# Reading a Nanobody Interface, One Mutation at a Time

The starting design is a nanobody, a single antibody domain of 115 residues that usually meets its target through three loops, CDR1, CDR2 and CDR3. Its target is an SCP2 domain-containing protein from Nitrososphaerota, and the sequence shown may be one domain of it. SCP2 domains are best known for binding lipids. No laboratory measurement stands behind what follows: structures and binding effects alike are computational predictions.

Target sequence: MVNKSLSALRELVALASEKPLIKMRTARMVKTFQFKPSDSPPYYLQIVNGVLKVGEGEATNPVATIIATDEDLAGIIKGNVDPVQLFFAGRVKVQGSLFDAQELATILRDAAR

Starting nanobody: EVQLVESGGGLVQAGESLRLSCAASGSIFPLIFTGWYRQPPGKQREGVAAILGSTSIYYAESVKGRFAISKANAKNTVYLQMNSLRPEDTAVYYCKVDDDESEYWGQGTQVTVSS

The predicted pose of the binder on its target:
């Protein structure tokens, strides 16, 4: 079964491929972001030179790991909730680079528009 | 090895004001997140106010319009101005900062608001 946040991420990646600003924003990135829902299987987003790819399971060298419920992750990915507010409230935890996680949050927000 | 020291707490009457300070010492790193949290008696710690980066400010709904967070970079100090205090604001208040890979917490300062 595909969880809500993974499905949302796949849809967002498909939409992002049509957005020149997202391609420009990510053109020099080589980063992998791990998502670990507390109540669903993990998945990851790989960004390599403007190309965004979704993978299931655990990545080998993520710059940051985002931990939250599946519902909260889906809300972040769809642009329905401010991830910084959830981090402030303790509902999202970040392992690894907080700077890179903040950059990811901005990319997701812009891609969802 | 950043150390955070909160001060400015105390006992006050409802409707009064307090200003909390959080002084950072030790090695200075680029700080990404700076915030105030509180733990009311018998309850879980909750966020009160935060600054992300240089300009993004967040408040808990229960304190909007009454509390103001600010920082003085030259003094490595973060402030929480607490106005129109209510008994439900009674808590131990903690300062938290995050650099890129670490979080740091103060030891807390008690604020007690009597009715």
């Amino acid at each position: 079964m595909v969880n809500k946040s993974l499905s949302a991420l796949r849809e967002l990646v498909a939409l992002a491929s049509e957005k020149p600003l997202i391609k420009m924003r990510t053109a020099r990135m080589v980063k992998t972001f791990q998502f670990k829902p507390s109540d669903s299987p993990p998945y990851y987003l790989q960004i390599v030179n403007g190309v965004l790819k979704v993978g299931e399971g655990e990545a080998t060298n993520p710059v940051a790991t985002i931990i939250a419920t599946d519902e909260d992750l889906a809300g972040i990915i769809k642009g329905n909730v401010d991830p910084v507010q959830l981090f402030f409230a303790g509902r999202v935890k970040v392992q690894g680079s907080l700077f890179d996680a903040q950059e990811l949050a901005t990319i997701l927000r812009d891609a969802a528009r | 090895e950043v150390q955070l020291v909160e001060s400015g707490g105390g006992l006050v009457q409802a409707g009064e004001s307090l200003r909390l300070s959080c002084a950072a010492s030790g090695s200075i790193f680029p700080l990404i997140f700076t915030g105030w949290y509180r733990q009311p008696p018998g309850k879980q710690r909750e966020g009160v106010a935060a600054i992300l980066g240089s300009t993004s400010i967040y408040y808990a709904e229960s304190v909007k319009g009454r509390f103001a967070i600010s920082k003085a970079n030259a003094k490595n100090t973060v402030y929480l101005q607490m106005n129109s205090l209510r008994p439900e604001d009674t808590a131990v208040y903690y300062c938290k900062v995050d650099d890129d890979e670490s979080e740091y917490w103060g030891q807390g300062t008690q604020v007690t608001v009597s009715s």

Residues are numbered sequentially along each chain, not by an antibody scheme. The model does not settle on one way of docking the starting design, so its contacts cannot yet be read. Each mutant below is built on the parent, the best design so far.

## CDR2 and CDR3

The first mutant carries four mutations: Ala50→Tyr and Tyr58→Thr in CDR2, and Asp99→Asn and Asp100→Pro in CDR3. Together they are predicted to be damaging, and the parent stays. Neither design has a settled placement, so there are no contacts to explain the result, and the four mutations cannot be told apart.

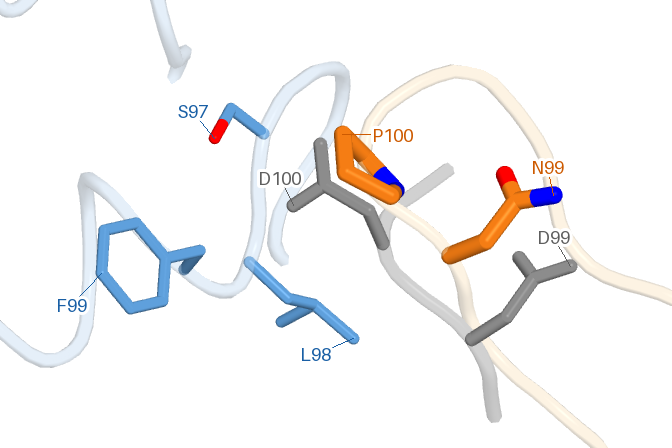
Asp99→Asn and Asp100→Pro in CDR3 near target residues Ser97, Leu98 and Phe99, with the old side chains in gray, the new ones in orange and the target's residues in blue. The close-ups each come from a single predicted structure, whose polar contacts are dashed; some don't hold up in repeat predictions, and the text doesn't count them.

In the next mutant, Ser56→Arg changes the middle of CDR2. It is predicted to be advantageous, and it becomes the new parent. The model now settles on a placement in which Arg56 forms a salt bridge with the target's Asp82. Serine carries no charge to offer that acid; arginine does, which probably accounts for the gain.

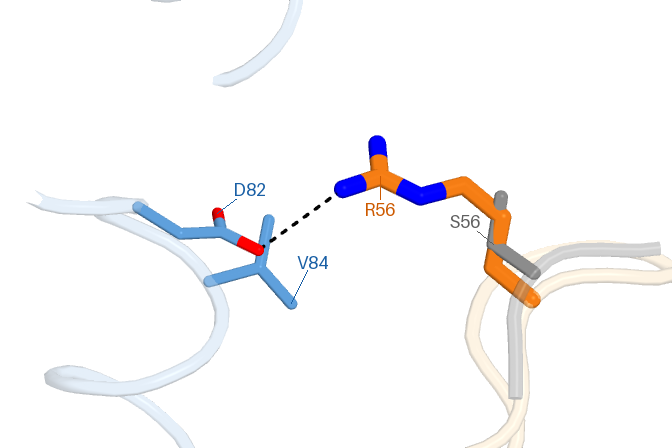
Ser56→Arg in CDR2, shown with target residues Asp82 and Val84.

The mutation Asp100→Tyr, in CDR3, is expected to make a much weaker binder, so the parent is kept. In the parent, the Asp100 side chain hydrogen-bonds to the target's Ser97 and to the backbone of its Leu98 and Phe99, while its own backbone pairs with that of Leu98. With tyrosine the settled placement is gone. A likely reason is that a large aromatic ring cannot stand in for a small, charged acid here.

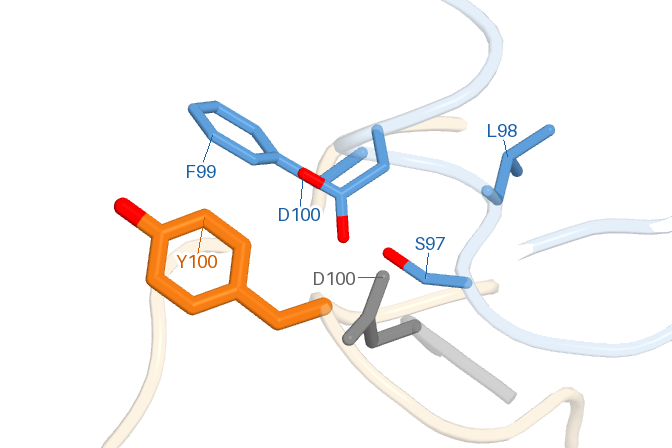
Asp100→Tyr in CDR3, shown with target residues Ser97, Leu98, Phe99 and Asp100.

## CDR1 beside CDR2

Two mutations come together in the next mutant: Phe33→Ile in CDR1 and Tyr58→Ser in CDR2. The pair is predicted to be severely damaging and is not carried forward. In the parent, Phe33 rests against the target's Phe87 and Phe88, while Tyr58 hydrogen-bonds to Asp82 and lies against Val84, Gln85 and Phe88. The mutant has no reliable placement. Both changes remove an aromatic ring from a site rich in phenylalanine, which may be the cause, though the shares of the two cannot be separated.

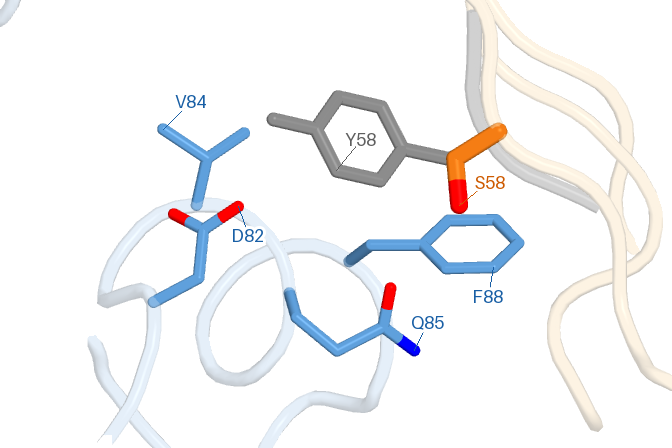
Tyr58→Ser laid onto the earlier design's pose, with target residues Asp82, Val84, Gln85 and Phe88.

Ile32→Leu is a mutation in CDR1 between two side chains of similar size and greasiness. By the model, the mutant is less likely to bind, and the parent stands. Leu32 still touches the target's Leu98 and Phe99, as Ile32 does. Elsewhere, the binder's Glu101 gains a contact with Gly96 and its Leu52 loses one with Gln102. The lost contact may matter, but position 32 itself offers no clear explanation.

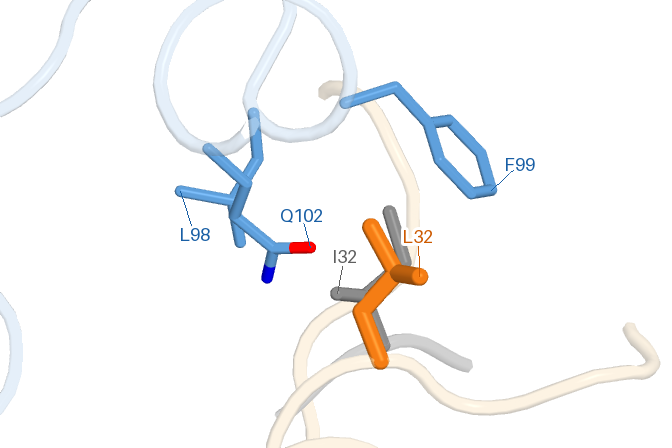
Ile32→Leu in CDR1, shown with target residues Leu98, Phe99 and Gln102.

## The charged spot in CDR2

Arg56→Tyr replaces the charged CDR2 residue with a neutral aromatic one. The mutant is expected to be a far weaker binder and is set aside. Arg56 in the parent forms the salt bridge with the target's Asp82; with Tyr56 the model no longer finds a dependable placement. Tyrosine can offer a ring and a hydroxyl but no positive charge, and that is probably what Asp82 misses.

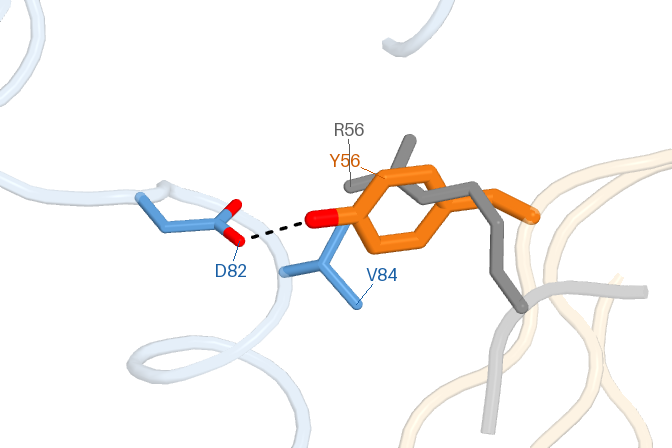
Arg56→Tyr in CDR2, shown with target residues Asp82 and Val84.

## Across all three loops

The next mutant spreads four mutations over the loops: Phe33→Tyr, Leu52→Ile, Asp98→Leu and Asp100→Glu. As a set they are predicted to be highly damaging, and the parent remains. Its Phe33 contacts Phe87 and Phe88, Leu52 contacts Val84 and Gln102, Asp98 only grazes Phe87 and Leu98, and Asp100 holds its hydrogen bonds around Ser97 to Phe99. None of this survives in a settled form. Even similar side chains may fit poorly here, but the set does not show which one is at fault.

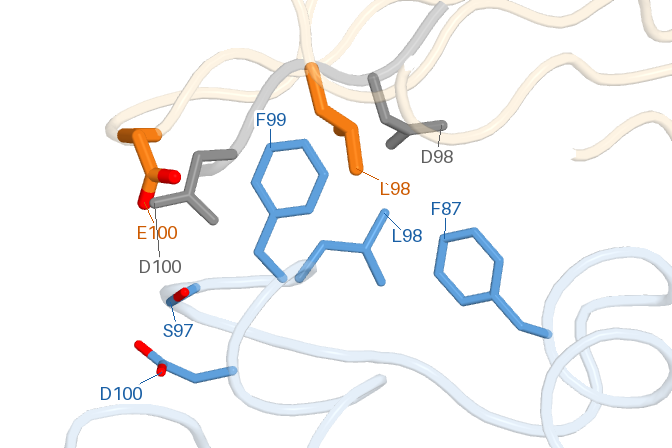
Asp98→Leu and Asp100→Glu in CDR3, shown with target residues Phe87, Ser97, Leu98, Phe99 and Asp100.

Asp98→Trp puts the largest natural side chain near the start of CDR3. The model rates this mutant less likely to bind, so the parent is unchanged. Trp98 does lie firmly against the target's Phe87, where Asp98 had only a light touch. Yet Phe33 leaves Phe87 and Phe88 for Leu98 and Phe99, and Ile32 loses Leu98. The backbone of Leu52 gains a hydrogen bond to Gln102, evidently not enough to compensate. The bulk of tryptophan probably crowds out its neighbors.

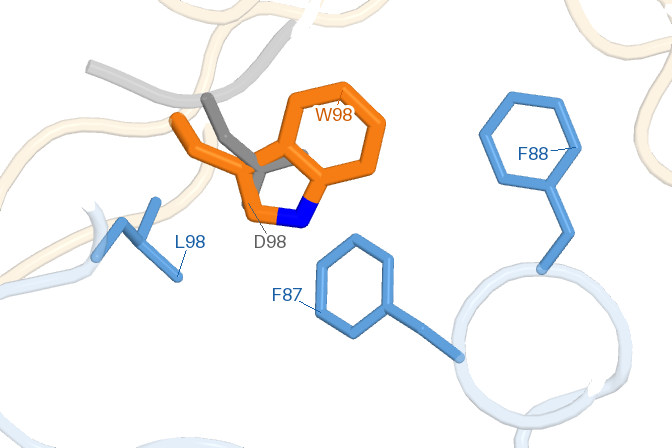
Asp98→Trp in CDR3, shown with target residues Phe87, Phe88 and Leu98.

Four mutations make up the following mutant: Ile32→Leu, Leu52→Phe, Tyr58→Arg and Asp100→Trp. It is expected to bind much more weakly than the parent, which is retained. The parent's contacts at all four positions, from Leu98 and Phe99 to Val84 and Asp82, have no settled counterpart in the mutant. Asp100→Trp again trades a small acid for a large ring, a plausible contributor, but the combination assigns no blame.

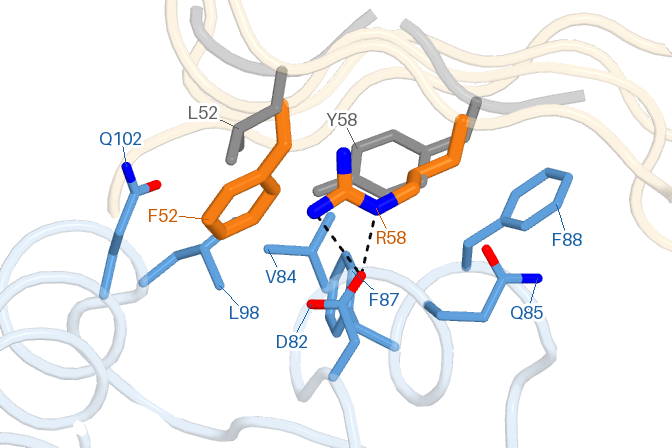
Leu52→Phe and Tyr58→Arg in CDR2, shown with target residues Asp82, Val84, Gln85, Phe87, Phe88, Leu98 and Gln102.

Tyr58→Trp in CDR2 is then joined with Asp100→Thr in CDR3. Predicted to be strongly damaging, the pair leaves the parent in place. The model loses its settled placement, and with it the Tyr58 hydrogen bond to the target's Asp82 and the Asp100 network. Threonine is polar but lacks aspartate's charge, and tryptophan is bulkier than tyrosine; either difference could be responsible.

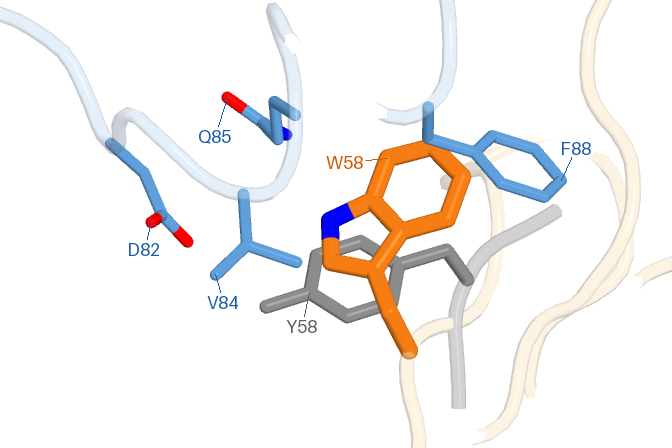
Tyr58→Trp in CDR2, shown with target residues Asp82, Val84, Gln85 and Phe88.

## CDR2 and the end of CDR3

Here Leu52→Phe in CDR2 is paired with Glu101→Arg in CDR3. The double mutant is predicted to be greatly advantageous and becomes the new parent. Phe52 touches the same target residues as Leu52 did, Val84 and Gln102. Arg101 lies against Ser97, where Glu101 made only slight contact with Gly96 and Ser97, and Tyr58 adds a contact with Asp82. A larger ring at 52 and a longer, positively charged side chain at 101 may both help, but they are not tested separately.

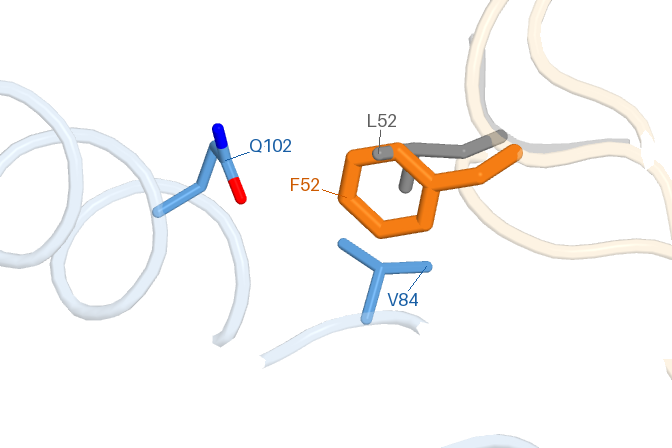
Leu52→Phe in CDR2, shown with target residues Val84 and Gln102.

Phe52→Gly in CDR2 and Asp98→Pro in CDR3 form the next pair. This mutant is expected to be a much weaker binder, and the parent holds. Phe52 had met Val84 and Gln102, and Asp98 had met Phe87; now neither position has a reliable contact. Glycine has no side chain to cover the target, which probably contributes, though the proline may do harm as well.

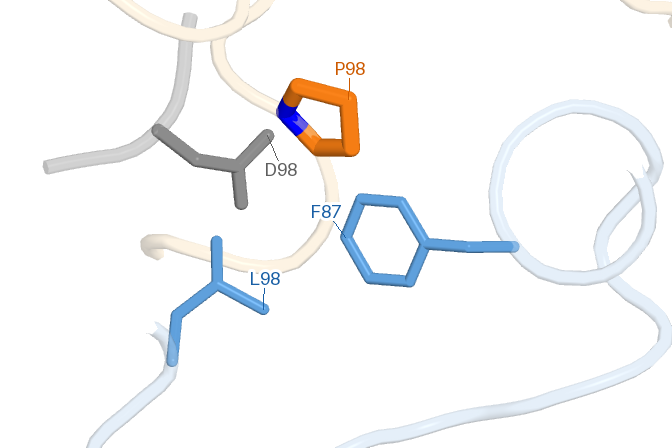
Asp98→Pro laid onto the earlier design's pose, with target residues Phe87 and Leu98.

## CDR2 opposite Asp82

Arg56→Met swaps a long charged side chain for a long greasy one. By the model it is far less likely to bind, and the parent is kept. Met56 finds new neighbors in the target's Pro83, Val84, Ala105 and Thr106, and other binder residues shift: Tyr37 gains contact with Phe88, while Phe52 and Asp98 gain Leu98. But the salt bridge is gone, Tyr58 loses its hydrogen bond and contact with Asp82, and Asp98 leaves Phe87. Added greasy contact apparently does not repay the lost charge pairing.

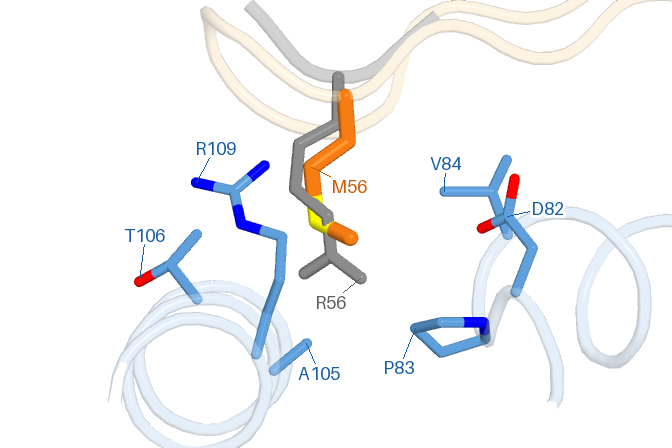
Arg56→Met with the old binder laid onto the new pose, shown with target residues Asp82, Pro83, Val84, Ala105, Thr106 and Arg109.

## CDR3 and its neighbors

Asp98→Ile places a greasy, branched side chain in CDR3. The mutation is predicted to be severely damaging and goes no further. Ile98 keeps the contact with the target's Phe87 and adds Leu98. Nearby, however, Asp100 loses its contact with Ser97, its backbone pairing with Leu98 and its side chain's hydrogen bond to the Leu98 backbone. The greasy residue seems to gain its contact at the expense of a more valuable polar network.

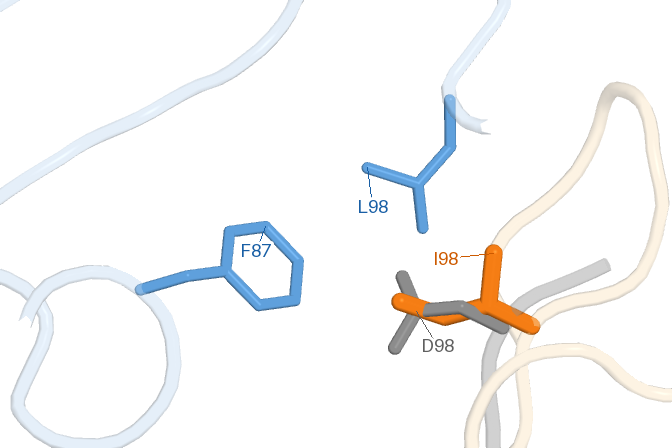
Asp98→Ile in CDR3, shown with target residues Phe87 and Leu98.

The next mutant combines Leu31→Phe in CDR1, Gly53→Leu in CDR2, and Asp98→Asn and Ser102→Asn in CDR3. It is expected to be a stronger binder and takes over as the parent. Asn98 touches the target's Leu98 instead of Phe87, and Leu53 lightly meets Gln102; positions 31 and 102 have no lasting contact before or after. Asparagine stays small and polar while shedding aspartate's charge, which may suit Leu98, but the contacts explain the gain only in part and no single mutation can claim it.

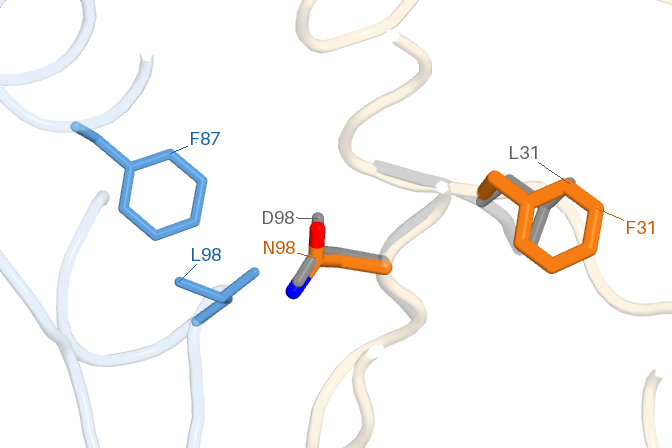
Leu31→Phe in CDR1 and Asp98→Asn in CDR3, shown with target residues Phe87 and Leu98.

## CDR1 and CDR2 together

Phe33→Leu in CDR1 is combined with Arg56→Gly in CDR2. The pair is predicted to be damaging, so the parent stays. Leu33 keeps Phe87 but loses Phe88, and Gly56 reaches nothing, which ends the salt bridge with Asp82. Tyr37 also loses its hydrogen bond to the Phe88 backbone, and Tyr58 its contact with Asp82. Phe52 gains Phe87 and Ser54 a hydrogen bond to Gln102. Losing the positive charge is a likely part of the cause, though the leucine may share it.

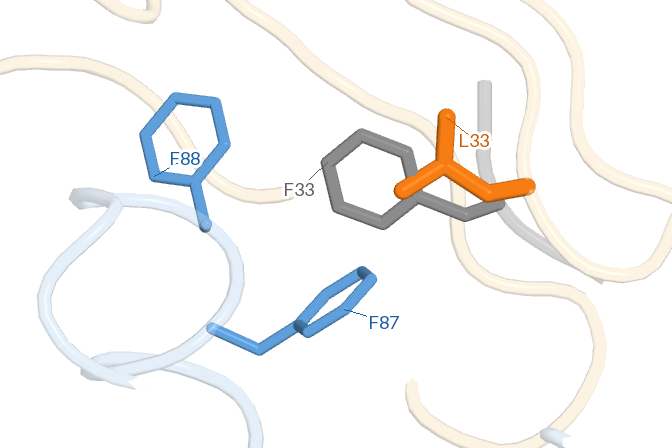
Phe33→Leu in CDR1, shown with target residues Phe87 and Phe88.

## The edge of CDR1

Pro30→Ser and Phe31→Tyr are neighboring mutations in CDR1. They are predicted to be tolerated, with binding about equal to the parent's, and they are not carried forward. Neither position has a steady target contact before or after, which fits the absence of any clear effect.

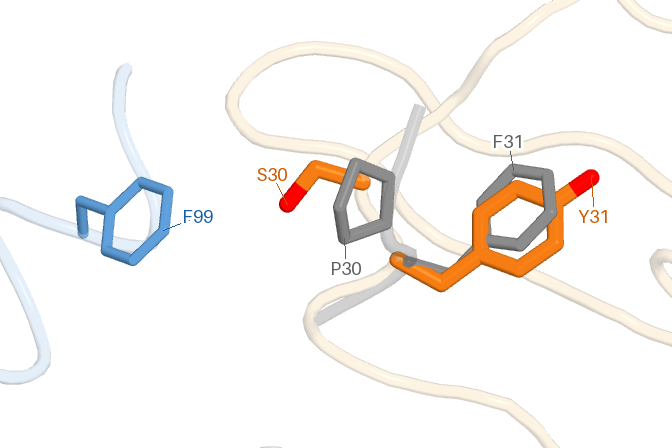
Pro30→Ser and Phe31→Tyr in CDR1, shown with target residue Phe99.

## The whole interface

The best design is therefore the parent that gained Phe31, Leu53, Asn98 and Asn102, on top of Arg56, Phe52 and Arg101. It is predicted to bind far better than the starting design, and the model places it with confidence.

Best design: EVQLVESGGGLVQAGESLRLSCAASGSIFPFIFTGWYRQPPGKQREGVAAIFLSTRIYYAESVKGRFAISKANAKNTVYLQMNSLRPEDTAVYYCKVNDDRNEYWGQGTQVTVSS

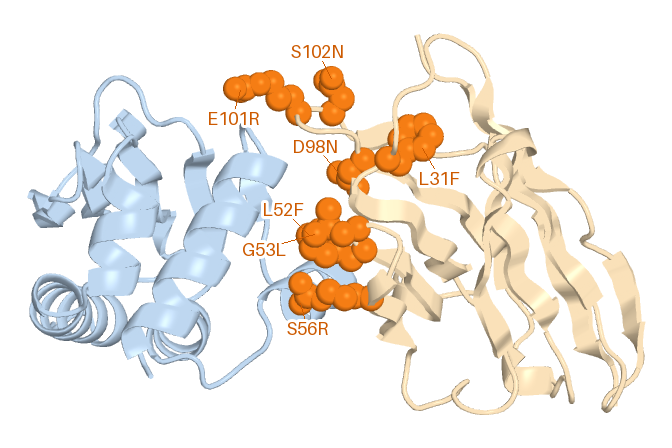
The whole final complex, with the target in pale blue, the binder in pale orange and the side chains that differ from the start as orange spheres.

What this target seems to want is a greasy, aromatic surface framed by a few exact polar contacts. The clearest lesson is at position 56: the predictions favor a positively charged arginine facing the target's Asp82. Gaining it alone helps, and replacing it alone with tyrosine or methionine is strongly unfavorable.

Position 100 favors aspartate, which binds Ser97 and the backbone of Leu98 and Phe99. Tyrosine alone fails there by a wide margin; proline, glutamate, tryptophan and threonine appear only in losing combinations. Position 98 favors something small and polar. Tryptophan and isoleucine each do worse alone, and asparagine belongs to a winning set, so its own share is unknown.

Around Phe87 and Phe88, the predictions favor Phe33 and Tyr58, although every replacement at either position was made alongside others. Ile32 is preferred to leucine, for reasons the contacts do not show. Phe52 and Arg101 arrive together in a strongly favored pair, so their separate worth is open; Phe52 also occurs in a losing combination. Tyr37, whose side chain hydrogen-bonds to the Phe88 backbone, is best left alone, though it is never tested.

What to avoid, then, is losing the charge at 56, putting bulk or grease at 98, and replacing the acid at 100. A new contact is worth little, in these predictions, if it disturbs those already in place.